Client: The target is Large polyvalent protein-associated domain-containing protein, from Eubacteriales.

Target sequence: MYYKLDDNNYLCAFSFDTVLPGGVLYRGRVPEDFNEENFDCWKIEEDTLTFDGGRQRALSEEAADREELAGLLTWFNWYDRQVMEYQRCSRLGQAYDREINKLDQEAIEKQLRIRALRERSGIDADQ

Starting minibinder: NRVRIRPDFKTYLIIETFKKQVKNFREELQEQLDKGPEGQRDAIIAEYGGEFADLEADFLRKLAQ

Computed backbone of the complex, before any changes:
Amino acid sequence: MYYKLDDNNYLCAFSFDTVLPGGVLYRGRVPEDFNEENFDCWKIEEDTLTFDGGRQRALSEEAADREELAGLLTWFNWYDRQVMEYQRCSRLGQAYDREINKLDQEAIEKQLRIRALRERSGIDADQ
Amino acid sequence: NRVRIRPDFKTYLIIETFKKQVKNFREELQEQLDKGPEGQRDAIIAEYGGEFADLEADFLRKLAQ
């Protein structure tokens, strides 16, 4: 098995048979409970591949944050279209079929949530 | 296939967000086609086609950064 580590010694890439550019050959026996689906929950300490349950929980929380953030960004894509439609209806003297002030209130709350999730995840605010 | 790489959070977010946006966009288009007049189908499709092109261009730009 070939592997690469992140700054905290967790696996960030691996291959059983294919040489990784810049990778290291694991010389020990790969544990029988090693699972490629959660490889990033394993670390190398003293040349030994070790599972870290705390890491697994942390990555699960990160995935939940990412899922929520993706949903919020997708909602704003839809909300931007609603704003444009509302403005068009207003300019043409036509009725708009939703309550735009309610959507605006939701948008304010969701913007705060997006900011909180980006700060917790360590990503740039303009992403 | 035989190489597993953990993408960074930002790259994962960009991809996951685009997939959700495409799904919602298709559902939204279908709703407009279902409730719109028969004579407006081509206009609805053209409007949404332009908006989808903008969505895809934004996705590709973000991946290139």
């Amino acid at each position: 098995m070939y592997y690469k580590l992140d700054d905290n010694n967790y696996l960030c890439a691996f291959s059983f048979d294919t040489v990784l550019p810049g990778g290291v050959l694991y010389r020990g026996r790969v544990p029988e409970d090693f699972n490629e689906e959660n490889f990033d929950c394993w670390k190398i300490e003293e040349d030994t591949l070790t599972f870290d349950g705390g890491r697994q929980r942390a990555l699960s929380e990160e995935a939940a944050d990412r899922e929520e953030l993706a949903g919020l960004l997708t909602w704003f894509n839809w909300y931007d279209r609603q704003v444009m439609e509302y403005q068009r209806c207003s300019r043409l003297g036509q009725a708009y079929d939703r309550e735009i002030n309610k959507l605006d209130q939701e948008a304010i709350e969701k913007q705060l949530r997006i900011r909180a999730l980006r700060e917790r995840s360590g990503i740039d605010a303009d992403q | 296939n035989r190489v597993r790489i953990r993408p960074d959070f930002k790259t994962y977010l960009i991809i996951e967000t685009f997939k959700k946006q495409v799904k919602n966009f298709r559902e939204e288009l279908q709703e407009q086609l279902d409730k719109g007049p028969e004579g407006q189908r081509d206009a609805i499709i053209a409007e949404y086609g332009g908006e989808f092109a903008d969505l895809e261009a934004d996705f590709l730009r973000k991946l290139a950064q």

Consultant: Every structure and outcome here is a computer prediction, with no laboratory measurement behind it.

Client: Is V3I with L13F something I'd regret ordering, binding-wise?

Consultant: Probably; predicted binding gets far worse. At the start, the binder's loop residue V3 rests on target T18 and L20, while L13, in its first helix, sits against target R66, L69, A70 and L73. The variant cannot be placed reliably, so contacts don't explain the loss or single out either mutation. The start remains the template, the best design so far, on which each trial builds.

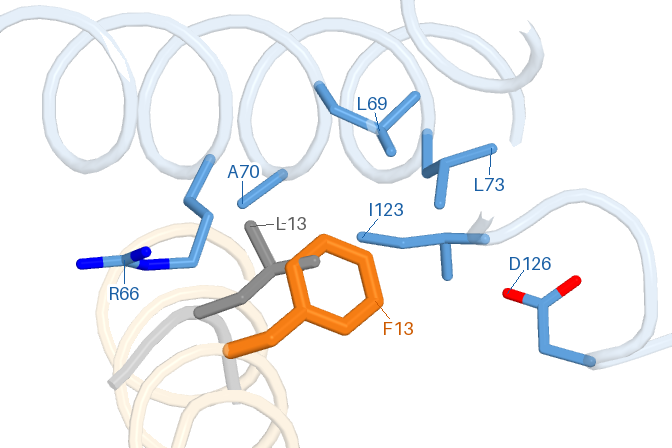
L13F near target R66, L69, A70 and L73, with the old side chain gray, the new one orange and target residues blue. Dashes in these pictures mark polar contacts in a single prediction; the text goes by what most predictions agree on, which may be fewer bonds.

Client: Is E16L bad news for binding?

Consultant: No, the prediction is good news. In the first helix, E16 forms a salt bridge with target R66 but lies near the negative E67. Leucine gives up the bridge and nestles against target R66, E67 and A70. Less repulsion and broader nonpolar contact probably repay that loss. E16L joins the template.

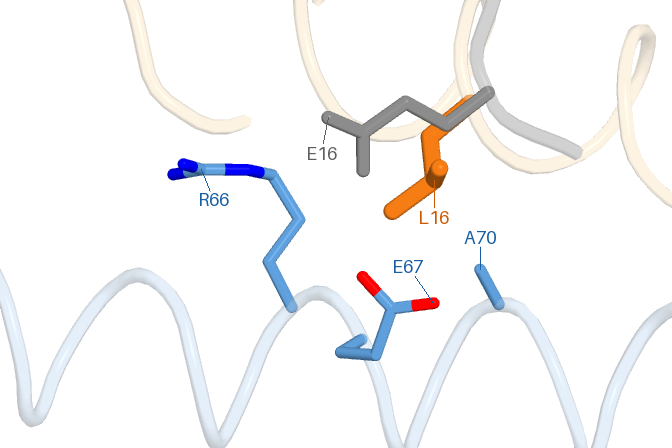
E16L with target R66, E67 and A70.

Client: Does I5L reduce binding to the target?

Consultant: Yes, it reduces predicted binding, so I5 stays. This loop isoleucine only grazes target C12, A13 and F39, whereas leucine settles against A13. Those contacts don't explain the decline.

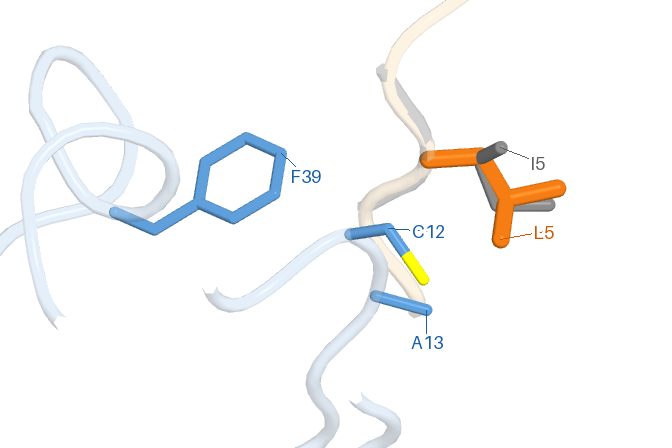
I5L with target C12, A13 and F39.

Client: Would I regret ordering E51W?

Consultant: No, it improves modelled binding. In the template's second helix, E51 hardly reaches target R81. Tryptophan lies against that arginine and hydrogen-bonds to target N77. A broad aromatic ring suits arginine's flat charged group, which may outweigh losses elsewhere, including binder E28's salt bridge to R81. E51W is carried forward.

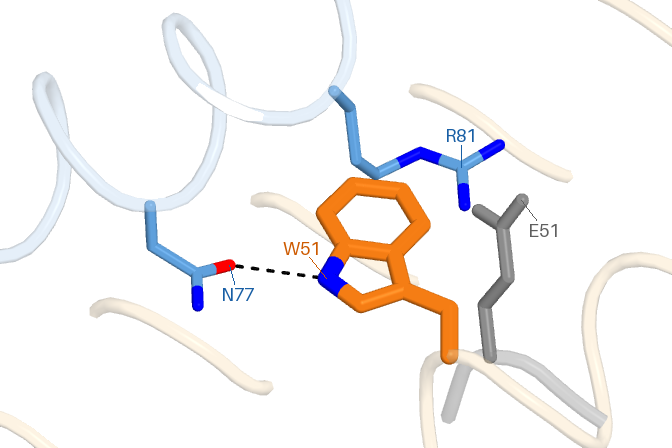
E51W with target N77 and R81.

Client: Is R4K bad news for the binder?

Consultant: Neither good nor bad; predicted binding is about the same. Lysine loses this loop position's salt bridge to target E36 but keeps the backbone hydrogen bond with target F14 and the packing against F14 and F39. The bridge therefore looks dispensable. The template keeps R4.

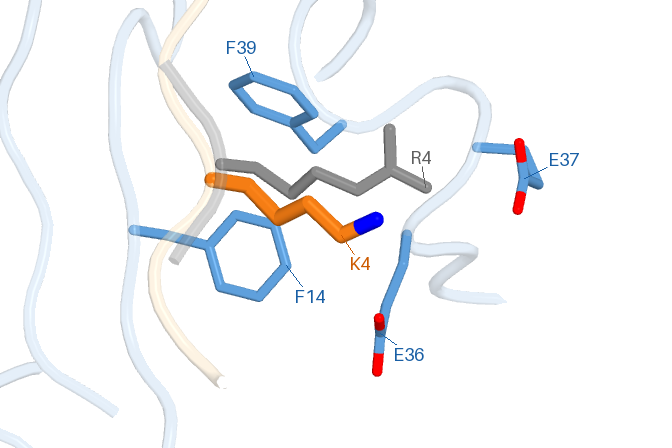
R4K with target F14, E36, E37 and F39.

Client: Does K20T reduce binding?

Consultant: No, computed binding holds. K20, in the first helix, pairs with target E67 and touches A70 and T74. The shorter threonine retains only T74, suggesting that lysine's extra reach adds little. The template is unchanged.

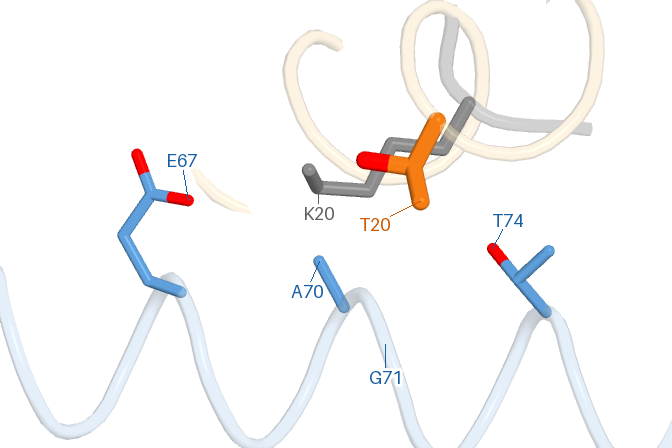
K20T with target E67, A70, G71 and T74.

Client: Is L13F on its own an order I'd regret?

Consultant: Probably; binding is predicted to get worse. Phenylalanine keeps leucine's partners and adds target I123, but binder F9 loses contact with target E62, S121 and I123. The larger ring seems to displace its neighbour, so L13 stays. This may account for part of the first trial's loss, though the template differed then.

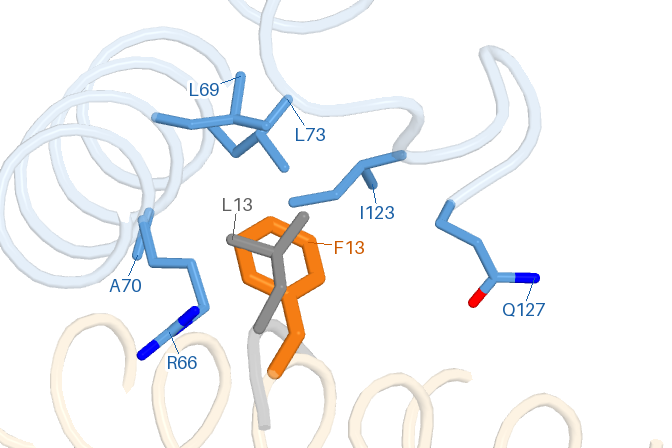
L13F with target R66, L69, A70, L73 and I123.

Client: Does E28Q spell bad news?

Consultant: No, the prediction is neither good nor bad. E28, in the first helix, leans on target W78 and hydrogen-bonds to it. The similarly sized glutamine keeps the packing without the bond, which apparently matters little. E28 remains in the template.

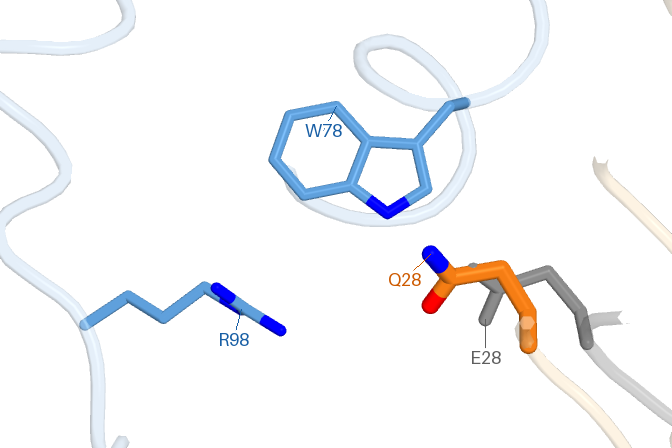
E28Q with target W78 and R98.

Client: Does N1G weaken binding?

Consultant: No, binding is expected to hold. The binder's first residue hydrogen-bonds to target D17 through its backbone, which glycine can also do. Packing against D17 disappears, while target T18 gains a backbone hydrogen bond from G1 and contact with binder V3. N1 stays.

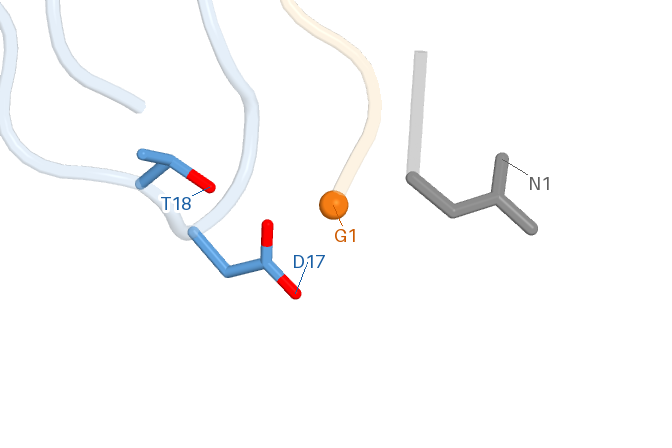
N1G with target D17 and T18.

Client: Would I regret ordering V3W together with L55Q?

Consultant: Probably; modelled binding gets worse. V3 only brushes target F14, S15 and L20 in this template, and tryptophan presses against the latter two. In the second helix, L55 scarcely meets target N77, whereas glutamine hydrogen-bonds to it as binder W51 loses its own bond there. Competition for N77 is possible, but this trial isolates neither mutation, and neither is kept.

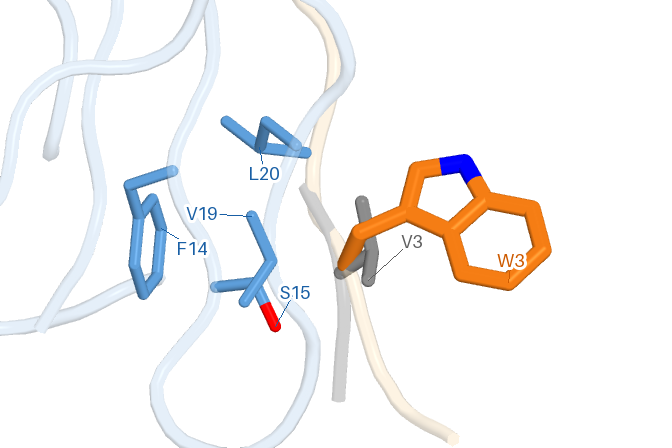
V3W with target F14, S15, V19 and L20.

Client: Is L16W bad news for binding?

Consultant: Yes, very bad news: predicted binding is far worse. Leucine fits against target R66, E67 and A70. Tryptophan touches and hydrogen-bonds to E67 but loses the other two, probably because it is too bulky to sit where leucine does. The template keeps L16.

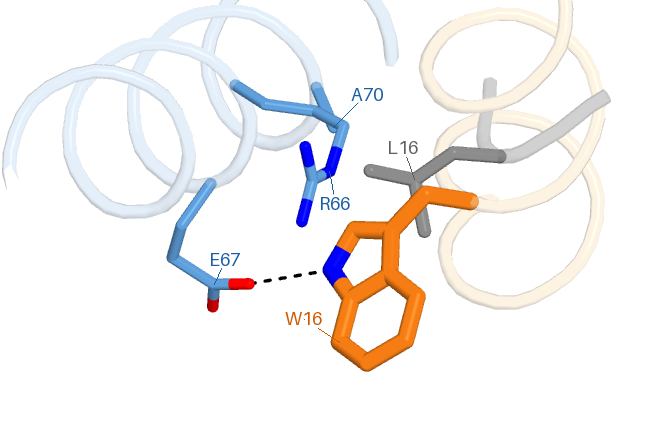
L16W with target R66, E67 and A70.

Client: Does Y12Q with F25L reduce binding?

Consultant: No, the pair increases predicted binding. Both lie in the first helix. Y12 rests against target R66, and glutamine keeps that contact while adding a hydrogen bond, a natural role for an amide beside arginine. F25 has no consistent target partner, whereas leucine reaches target R81. Binder E28 also regains its bridge to R81, although W51 loses its bond to target N77. Neither mutation can take the credit alone, and both enter the template.

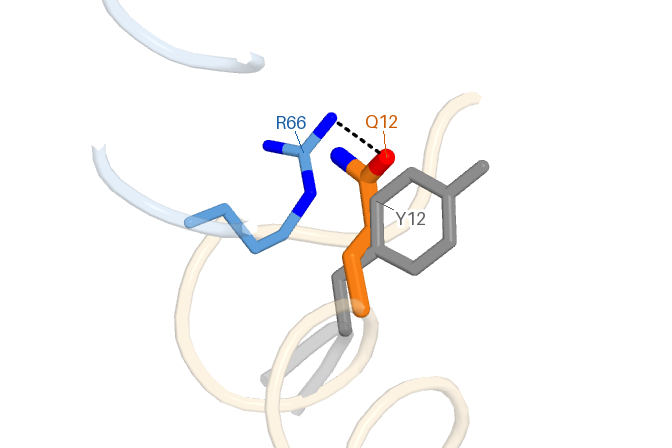
Y12Q with target R66.

Client: Is D8P something I'd regret ordering?

Consultant: Not really; computed binding is essentially unchanged. In the loop just before the first helix, neither aspartate nor the more rigid proline makes lasting contact with the target. D8 stays.

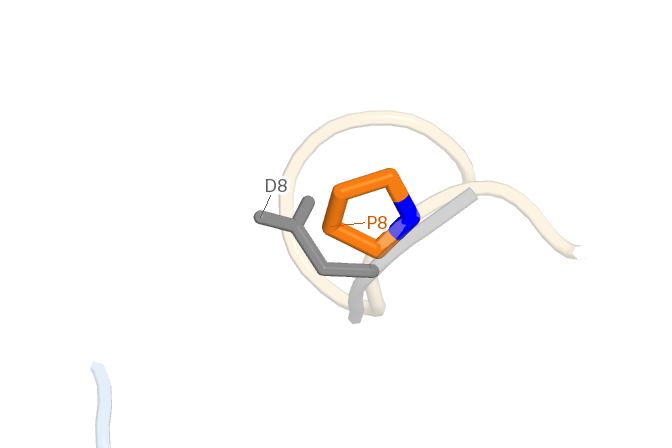
D8P, with no target residue close enough to draw.

Client: Would Q32K be bad news?

Consultant: Neither good nor bad, by prediction. Q32, in the first helix, has no stable target contact, and lysine only skims target E85, probably too lightly for the opposite charges to help. Binder R6 also loses its bridge to target E62, along with its proximity to the like-charged R66. The template stands.

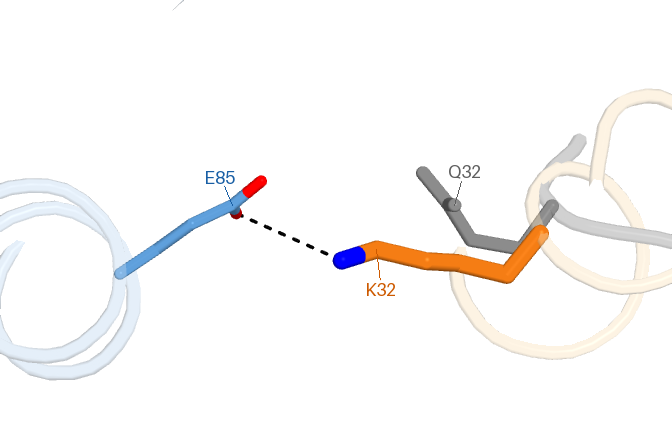
Q32K with target E85.

Client: Does N1H reduce binding?

Consultant: No, modelled binding holds. Histidine keeps asparagine's backbone hydrogen bond to target D17. As with glycine, the side chain seems to matter little, and N1 is retained.

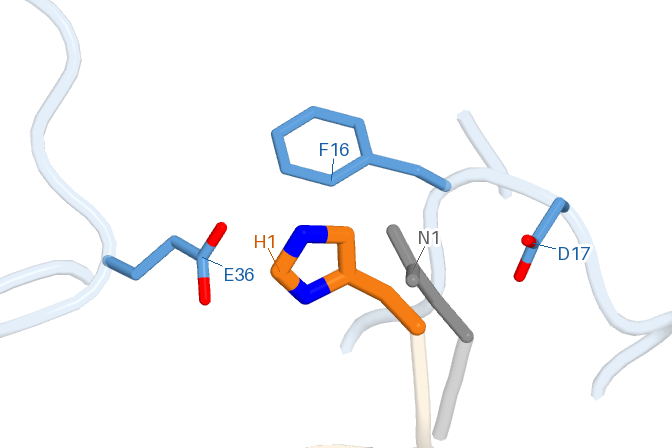
N1H with target F16, D17 and E36.

Client: Would I regret an order combining R4K and I5V?

Consultant: Not really; expected binding is about the same. Lysine again drops the bridge to target E36 while holding on to F14 and F39. Valine, like isoleucine, just grazes target C12, A13 and F39. Both branch next to the backbone, unlike leucine, so that shape may suit the loop, though valine appears only in this pair. Neither mutation is adopted.

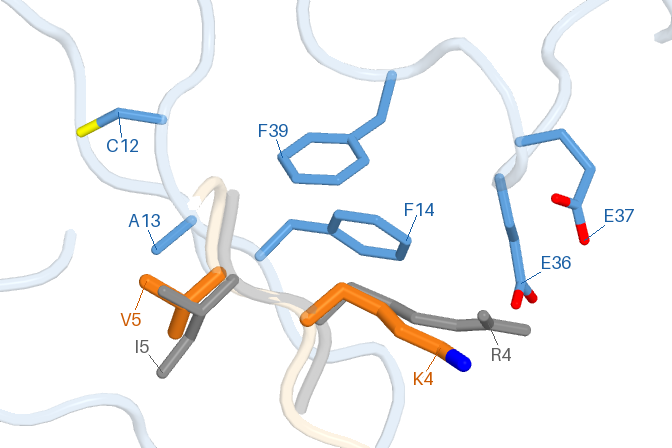
R4K and I5V with target C12, A13, F14, E36 and F39.

Client: Is T17Y bad news for binding?

Consultant: Yes, it's bad news in the prediction. The small T17, in the first helix, tucks against target A70 and L73. Tyrosine keeps L73 but leaves A70, reaching target T74 and hydrogen-bonding to N77. The new contacts apparently cannot replace the compact fit, so T17 stays.

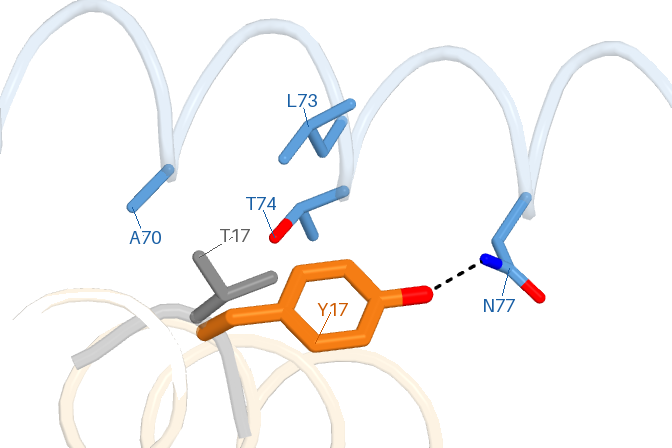
T17Y with target A70, L73, T74 and N77.

Client: Does F18Y reduce binding?

Consultant: No, predicted binding holds. Neither ring at this first-helix position steadily engages the target, so the added hydroxyl has no evident partner there. F18 stays.

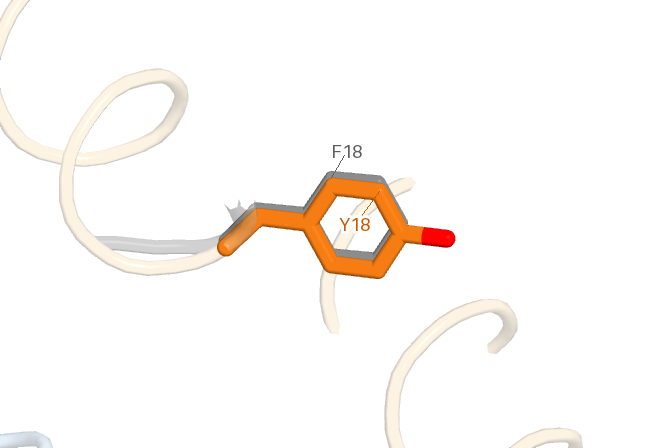
F18Y, with no target residue near enough to show.

Client: Which design comes out best overall?

Consultant: The template carrying Y12Q, E16L, F25L and E51W. Its predicted binding is far better than the start's, and its interface is modelled with confidence.

Final sequence: NRVRIRPDFKTQLIILTFKKQVKNLREELQEQLDKGPEGQRDAIIAEYGGWFADLEADFLRKLAQ

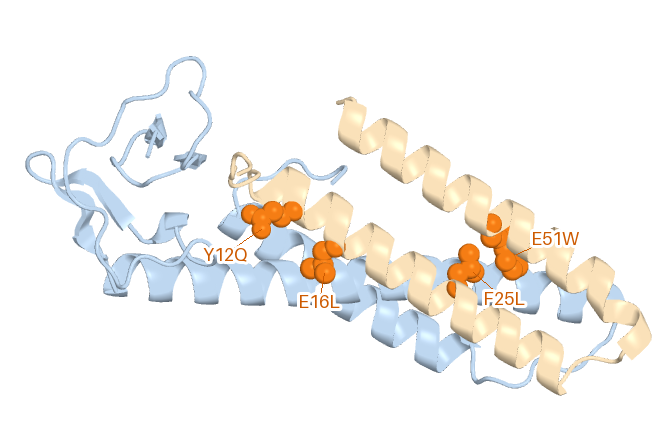
The final complex, with the target pale blue, the binder pale orange and the side chains changed by Y12Q, E16L, F25L and E51W as orange spheres.

Client: What does this target want from a binder?

Consultant: The predictions favor a close fit between the binder's first helix and target R66, E67, L69, A70 and L73. That means leucines at binder positions 13 and 16, a compact threonine at 17, and room for F9 to reach target S121 and I123. Around target R81, they favor tryptophan at binder position 51. Binder L25 beside R81 and Q12 beside target R66 are supported as a pair.

The binder's opening loop makes backbone hydrogen bonds from R4 and R6 to target F14 and C12. R6 also pairs with target D40 and E62, though no trial varies it. Arginine or lysine serves at binder position 4, and isoleucine or perhaps valine at 5. Positions 1, 8, 18, 20, 28 and 32 tolerate the mutations tried, without gain.

The predictions argue against leucine at 5, the V3W and L55Q combination, glutamate at 16 beside target E67, and bulky aromatics at 13, 16 or 17. At those last three positions, fit appears to matter more than an added contact or hydrogen bond.